Designing a minibinder against a zinc/iron-chelating domain-containing protein

The target is a zinc/iron-chelating domain-containing protein with this sequence: MMRPWWMSGVPFACQTSCGKCCDEPGGIVYLRPVDAETLASHHNMEVEEWLERDCRQTLDGRWILNSDPYTDICIYLDEEKKCTVYQSRPAQCKSFPFWAENVRSERSWEKTVDSCPGLESEEAFIIDGNTIRKKIIEDRDATRGFREWPPKRR

The starting design is a 70-residue minibinder: NLPSPKYLSDAQQRSIEREVRQIAEFYDDDPELERLYELVRRAIRSGAPAAEFERVEERIAAHVERILSQ

Predicted structure:
């Protein structure tokens, strides 16, 4: 079985408060229950209240971050292209650039490098292949999301 | 007549297309969701009004409810 190209490691250092990964219309960020708790706590809100204010449900009922109704860009991206909730980012945002679709092919990776300053930063250092695999899995698992709050457990 | 009907922006159309594609993939490329995704793509190519996207979205939501109720 051929080893993924990224198993040798990839240089990366996310830039302070950078939100360039969110600077595209139509981005979809699914939320784990813990992501919702973290962001609601960040805003000093109950989760239900925060979901109503800053989120919406997809056509299949999964909760995602909302976007500006005019630009369709993440509501947390400010005018300087910084993420206003950087320290409380959902798992999918923390996993960027290491999403399965980004690393799948040379073409997809080239596009990712064009949109991510952290992949060309002088501060970049090698992120090892096992860490990259964990980020790919964390992003994929977050896509399951949740539909009801509180989420069903039993 | 003069005023054009209500239409979605390019950004809104891309957002719908991406969401519908992700939904179809999430449910293991369910055949009906794949057909509805193709309807979204056709609506984009033909410059359809916003109402046509809304009708397709309603069909997607209804079909997902059927999947989830099984």
């Amino acid at each position: 079985m051929m080893r993924p190209w990224w198993m040798s490691g990839v240089p990366f250092a996310c830039q302070t408060s950078c939100g360039k990964c969110c600077d595209e219309p139509g981005g979809i960020v699914y939320l784990r229950p813990v992501d919702a708790e973290t962001l609601a706590s960040h805003h000093n809100m109950e989760v239900e209240e925060w979901l109503e204010r800053d989120c919406r449900q997809t056509l299949d009922g999964r909760w995602i971050l909302n976007s500006d109704p005019y630009t369709d860009i993440c509501i947390y991206l400010d005018e300087e292209k910084k993420c206003t909730v950087y320290q409380s980012r959902p798992a999918q945002c923390k996993s960027f650039p290491f999403w399965a679709e980004n690393v799948r092919s040379e073409r997809s990776w080239e596009k990712t490098v064009d949109s991510c300053p952290g992949l060309e930063s002088e501060e970049a250092f090698i992120i090892d292949g096992n860490t990259i695999r964990k980020k790919i899995i964390e992003d994929r698992d977050a896509t399951r999301g949740f539909r009801e709050w509180p989420p069903k457990r039993r | 007549n003069l005023p054009s009907p209500k239409y979605l922006s390019d950004a809104q159309q891309r957002s719908i297309e991406r969401e519908v594609r992700q939904i179809a993939e999430f449910y293991d490329d369910d055949p009906e969701l794949e057909r509805l995704y193709e309807l979204v793509r056709r609506a984009i190519r033909s410059g359809a009004p916003a109402a046509e996207f809304e009708r397709v979205e309603e069909r997607i939501a209804a079909h997902v409810e059927r999947i989830l109720s099984q």

All structures and outcomes here come from computed predictions of the interface, and none from measured affinity.

With the starting design as the baseline, what does A61R do in the binder's third helix? Predicted affinity rises. The alanine only grazes the target's L59, while the longer arginine rests against it, and binder R18 gains a hydrogen bond to the backbone of target P25. Arginine has a greasy stem beneath its charged tip, so better coverage of the leucine is a plausible reason. A61R joins the baseline.

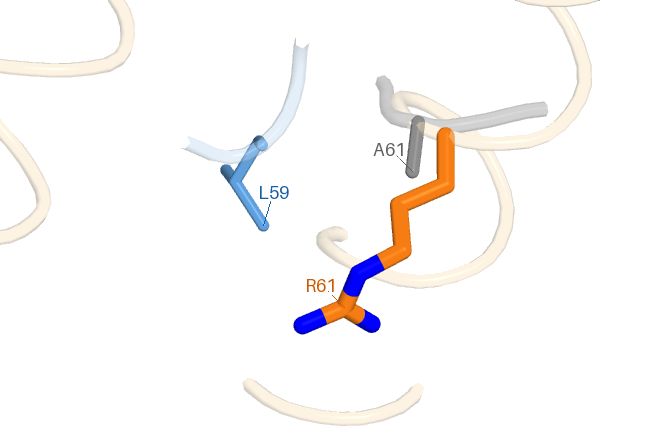
A61R beside target L59, with the old side chain in gray, the new one in orange and the target's residues in blue. In every panel, a dashed line is a polar contact in that particular model; some don't hold up in repeat predictions, and the text doesn't count them.

How does S15N fare in the first helix? The design is predicted to bind far more weakly and is set aside. Asparagine keeps the serine's hydrogen bond to target D72. Elsewhere, binder R18 loses its bond to target P25, and binder E19 settles against target L59. The larger side chain may nudge the helix, but these small shifts do not readily explain so large a loss.

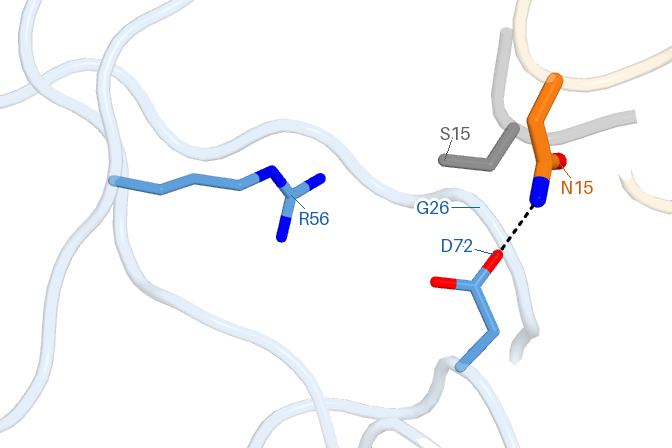
S15N with target G26, R56 and D72.

What happens with I60V, in the third helix? Predicted affinity stays about the same, and the baseline keeps isoleucine. Both branched, hydrophobic side chains lie against the target's L59, so the extra carbon of isoleucine seems to add little.

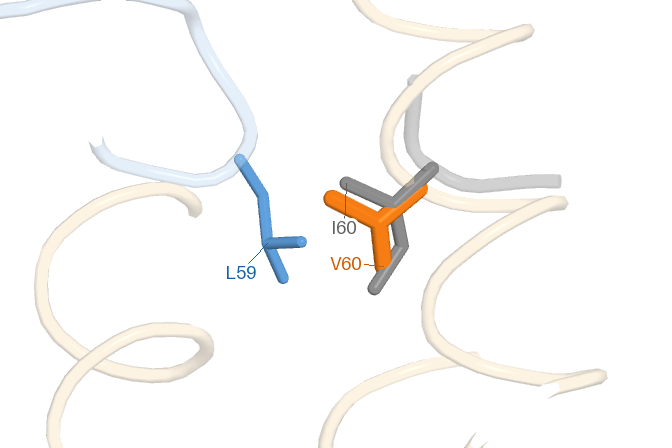
I60V next to target L59.

And L68A, near the end of that helix? The modelled interaction gets much weaker, so leucine stays. It leans on the target's R147, with which alanine makes no lasting contact, and a new contact between binder E19 and target L59 does not compensate. The position appears to need enough length to reach the arginine.

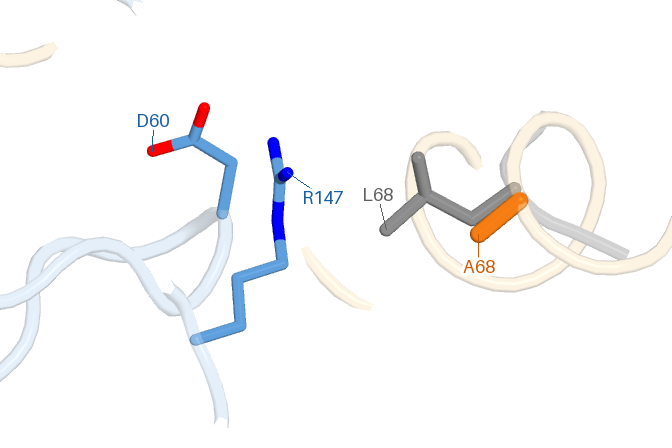
L68A with target D60 and R147.

What comes of R18K, in the first helix? It is predicted to be tolerated, with no gain, and is not adopted. The arginine sits against target G26 and hydrogen-bonds to the backbone of target P25. Lysine also sits against G26 and bonds to that residue's backbone instead. Either long, positive side chain seems able to find a partner in this loop.

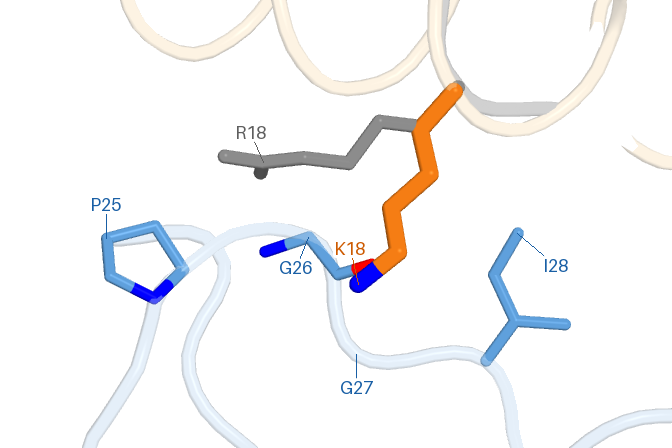
R18K beside target P25, G26, G27 and I28.

What about P3L/V56A/V64A, which alters the opening loop and the third helix? Predicted affinity falls sharply, and the baseline stands. Of the three binder residues, only V64 has a steady contact, with target D60. The new design has no reliable placement on the target, so its contacts cannot be read. Lost packing or a disturbed binder fold could be responsible, and no single change can be blamed.

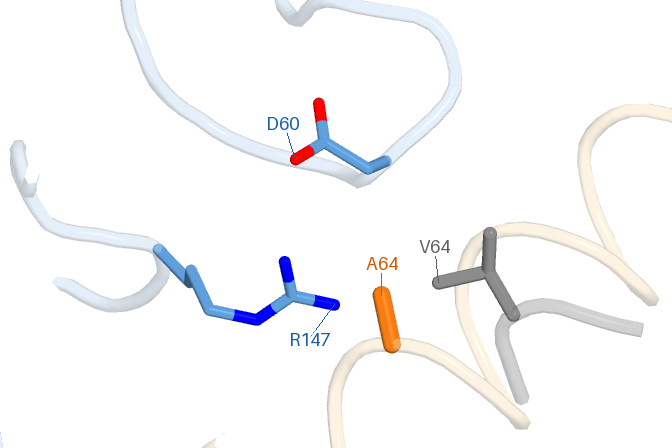
V64A with target D60 and R147.

Does R42G matter, in the second helix? Predicted affinity hardly moves, and the change is left out. Neither residue is in steady contact with the target. Glycine tends to destabilize helices, but no such cost shows in this prediction.

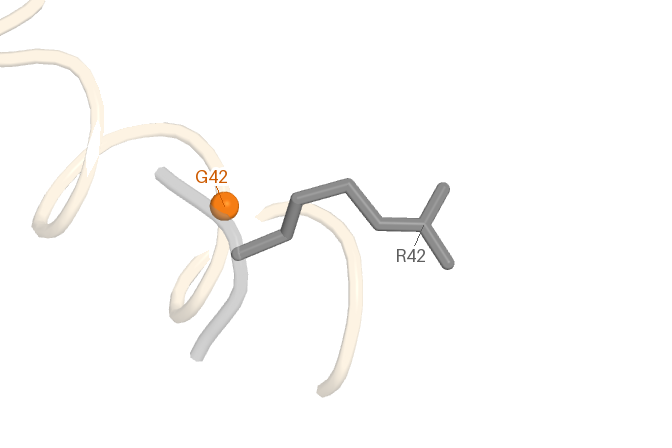
R42G, with no target residue near enough to be drawn.

How does the binder respond to A11L/P49E/E65R, spread over the first helix, a loop and the third helix? It is predicted to bind more tightly, and all three changes enter the baseline. Binder A11 only brushes the target's Y70, T71 and D72, whereas leucine nestles against target P25, T71 and D72. Binder positions 49 and 65 make no steady contact before or after. Added nonpolar packing by leucine is the most visible explanation, but the changes arrive together and none can claim the credit alone.

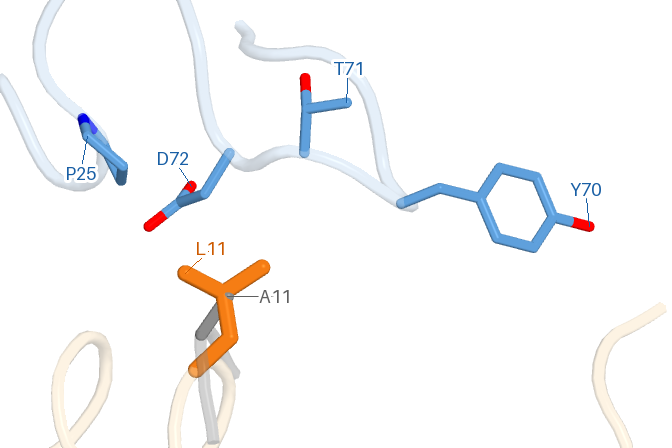
A11L among target P25, Y70, T71 and D72.

What follows from Y27D, in the loop after the first helix? It is predicted to be severely damaging, and tyrosine stays. The tyrosine hydrogen-bonds to target D60 and R147 and also rests on D60. With aspartate, the binder no longer docks convincingly. Aspartate probably lacks the reach to link those residues, and it would bring a negative charge toward the already negative D60.

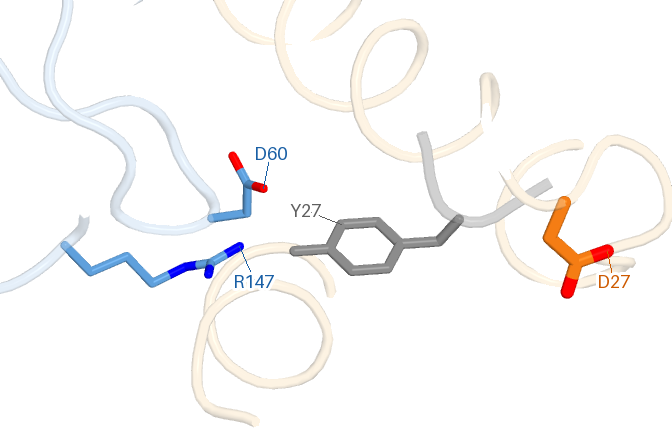
Y27D laid onto the earlier design's pose, with target D60 and R147.

Where does Q22H/V64A/L68R lead, with changes in the first and third helices? The modelled interaction is about as strong as before, and the baseline is unchanged. Histidine keeps the glutamine's packing on target I28 but loses its hydrogen bond to target Y30. Alanine still touches target D60, so V64A is acceptable in this company. Arginine lies against target R147 as the leucine does, despite their like charges. Set beside L68A, this suggests that reach matters more than charge at binder position 68, though the accompanying changes could mask a cost.

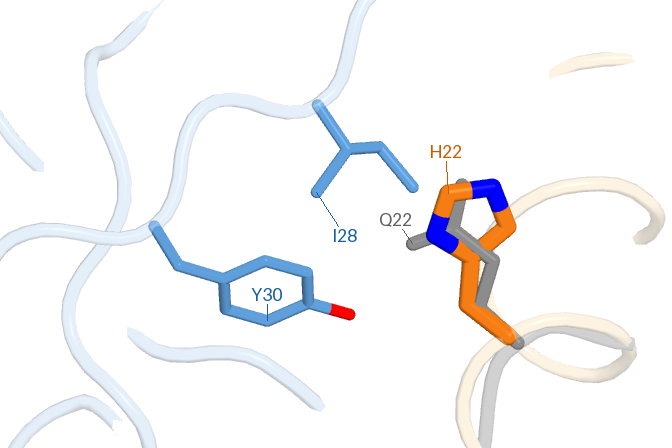
Q22H with target I28 and Y30.

What is the effect of Q22D/E57W/V64K, in the same two helices? Predicted affinity falls steeply, and the changes are dropped. In the baseline, binder Q22 meets target I28 and Y30, binder E57 meets target L59, and binder V64 meets target D60. The new design yields no trustworthy complex. A short, charged aspartate may suit the hydrophobic I28 poorly, or tryptophan or lysine may crowd the interface, but these possibilities cannot be separated.

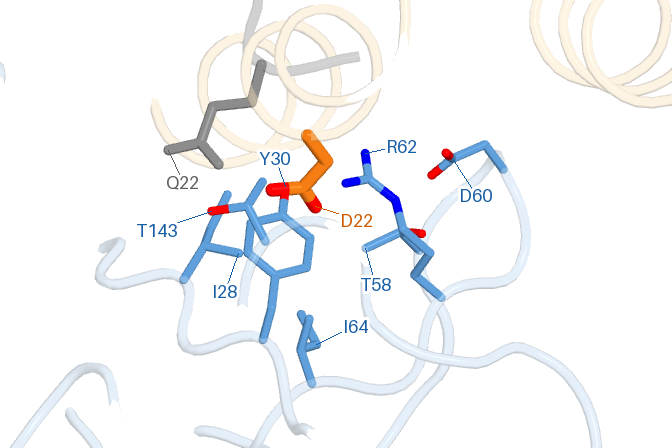
Q22D laid onto the earlier design's pose, with nearby target residues including I28, Y30 and R62.

What does E19R do, in the middle of the first helix? The design is predicted to bind much more weakly, so glutamate remains. That glutamate forms a salt bridge with target R56, hydrogen-bonds to the backbone of target L59, and packs against target I28 and T58. With arginine, no dependable binding position emerges. The likely reason is that it cannot stand in for the carboxylate's polar bonds and would repel R56.

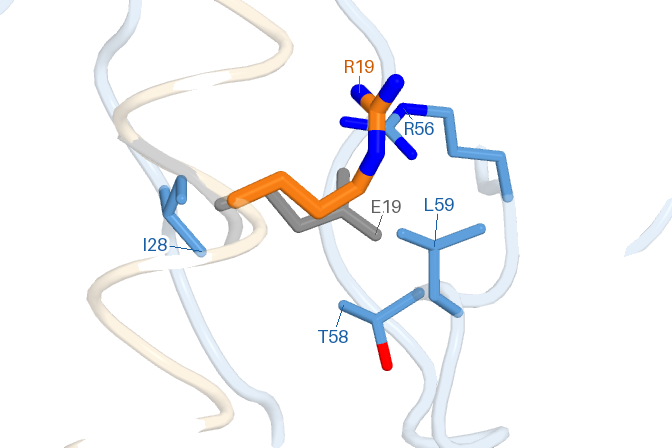
E19R laid onto the earlier design's pose, with target I28, R56, T58 and L59.

How does I60V behave on the present baseline? Once again it is predicted to be tolerated and is not carried forward. Valine touches target L59 as isoleucine does, which supports the idea that either hydrophobic residue serves here.

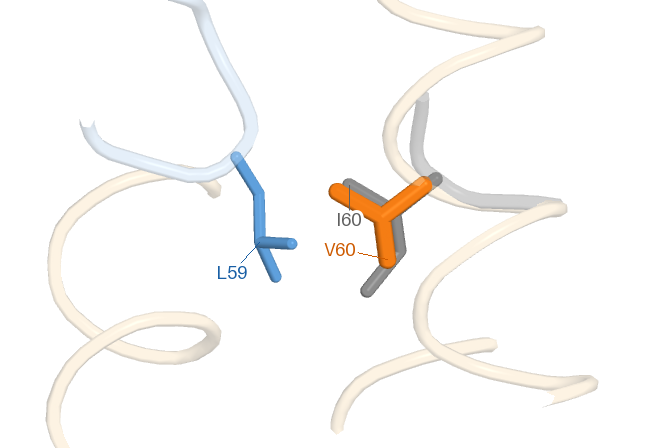
I60V against target L59.

What of Q22H/E34R/E57M, one change in each helix? Predicted affinity holds roughly level, and the baseline stays. Histidine again keeps the contact with target I28 without the bond to target Y30. Binder position 34 has no steady target contact with either charge. Methionine takes over the glutamate's packing on target L59, which suggests that binder position 57 contributes through its carbon chain more than its charge.

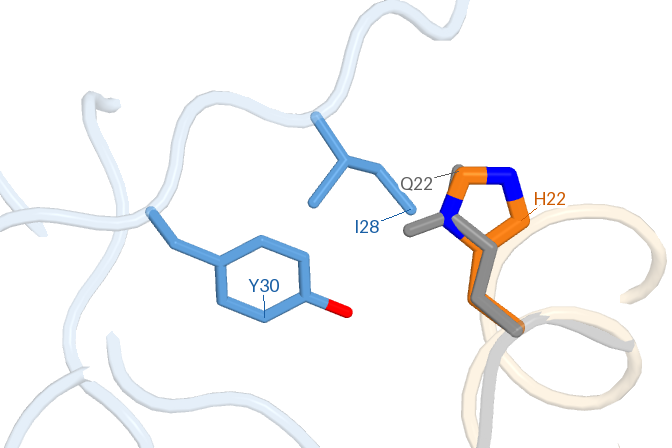
Q22H beside target I28 and Y30.

How does L11H/V20F/F26Y turn out, all in the first helix? The modelled interaction gets far weaker, and none of the changes is kept. Histidine merely skims target Y70, T71 and D72, giving up the leucine's close fit. Phenylalanine at binder position 20 presses on target L59, which valine only grazes. Tyrosine at binder position 26 keeps the contacts with target R62 and R144 but loses target T143. Either loss could matter, as could the added bulk near L59, so more contact with that leucine is no guarantee of a better prediction.

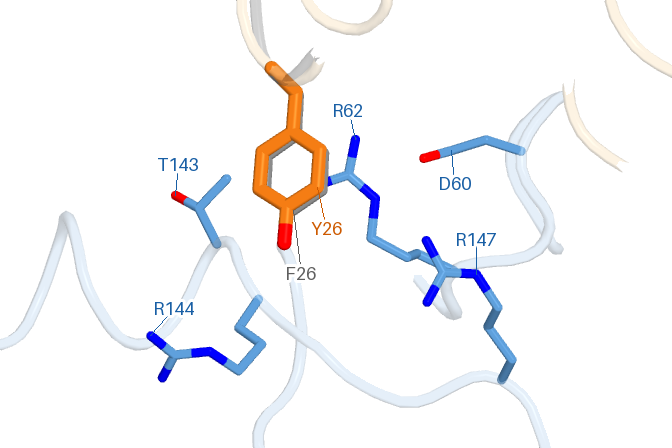
F26Y with target D60, R62, T143, R144 and R147.

And S15E/Y27F/E57R, in the first helix, the following loop and the third helix? The combination is predicted to be highly damaging and is discarded. No credible docked arrangement is found. Phenylalanine lacks the hydroxyl that lets binder Y27 link target D60 and R147. Glutamate would put a negative charge near target D72, which binder S15 now only brushes, and arginine replaces a residue lying on target L59. The first two echo the losses with Y27D and S15N, but neither is isolated here.

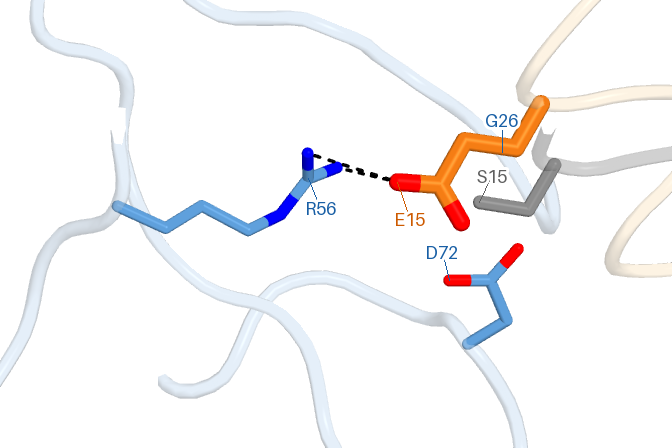
S15E with target G26, R56 and D72.

What results from F26L/R42D/R55A, spread across the three helices? Predicted affinity falls a long way, and the baseline is retained. Binder F26 lies against target R62, T143 and R144, while leucine makes only glancing contact with target D60 and R62. Binder L11 also loses its packing on target D72, binder Q22 its packing on target I28, and binder Y27 its hydrogen bond to D60, although binder E19 gains contact with target L59. Binder positions 42 and 55 have no steady contacts either way. Flat aromatic rings stack well against arginines, so losing the ring is the leading suspect, though the other changes could affect the binder's fold or charge.

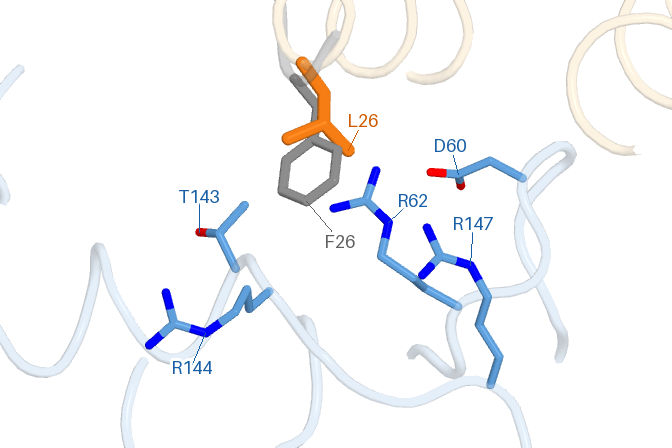
F26L with target D60, R62, T143, R144 and R147.

What does Q22L do on its own in the first helix? Predicted affinity is essentially unchanged, and glutamine stays. Like histidine, leucine rests on target I28 and makes no hydrogen bond to target Y30. That bond therefore seems dispensable as long as I28 is covered.

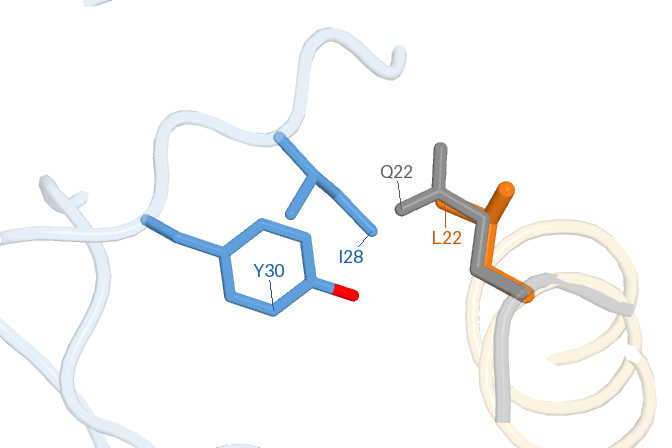
Q22L with target I28 and Y30.

How does L11M/E19Y/E57M fare, in the first and third helices? The design is predicted to bind far more weakly and is not adopted. Its position on the target is too uncertain to show contacts. Tyrosine removes the charge that pairs binder E19 with target R56, a likely cause given E19R. E57M appears in an earlier design with no predicted loss, but replacing the binder leucine that fits against target P25, T71 and D72 may also contribute.

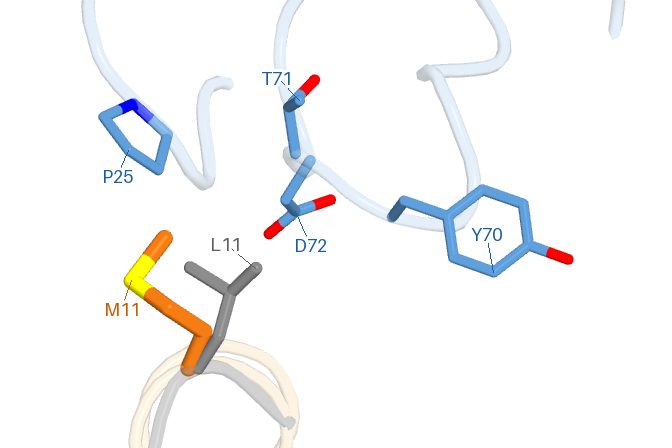
L11M laid onto the earlier design's pose, with target P25, Y70, T71 and D72.

The best design overall carries A11L/P49E/A61R/E65R. It has a confidently modelled interface and is predicted to bind much more tightly than the starting design. Its sequence is: NLPSPKYLSDLQQRSIEREVRQIAEFYDDDPELERLYELVRRAIRSGAEAAEFERVEERIRAHVRRILSQ

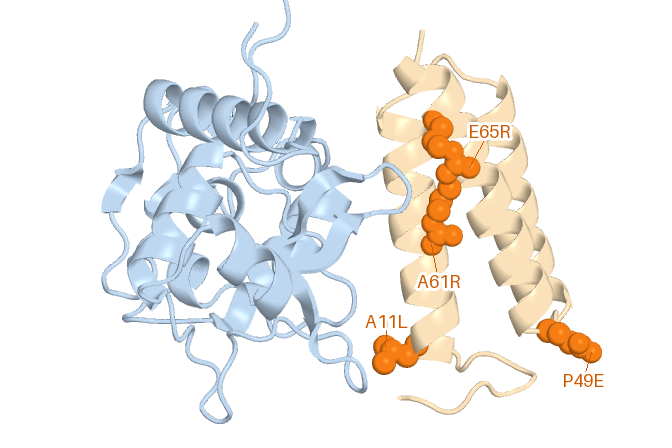
The whole final complex, with the target in pale blue, the binder in pale orange and the side chains that differ from the start as orange spheres.

For this target, the predictions favor a binder that surrounds the L59 and D60 loop while keeping two polar anchors. One is glutamate at binder position 19, paired with target R56 and the backbone of L59. The other is tyrosine at binder position 27, linking target D60 and R147. Around them, binder I23, E57, I60 and R61 cover target L59, with arginine preferred to alanine at 61 and valine acceptable at 60. Binder position 68 needs a side chain long enough to reach target R147. On the less direct evidence of combined changes, the predictions also favor phenylalanine at binder position 26, against target R62, T143 and R144, and leucine at 11, against target P25, T71 and D72.

There is more freedom at binder position 18, where arginine or lysine meets the target backbone, and at 22, where glutamine, leucine or histidine covers target I28. The clearest things to avoid in the binder are a positive charge at 19, aspartate at 27, alanine at 68 and asparagine at 15, where the predictions favor keeping the small serine.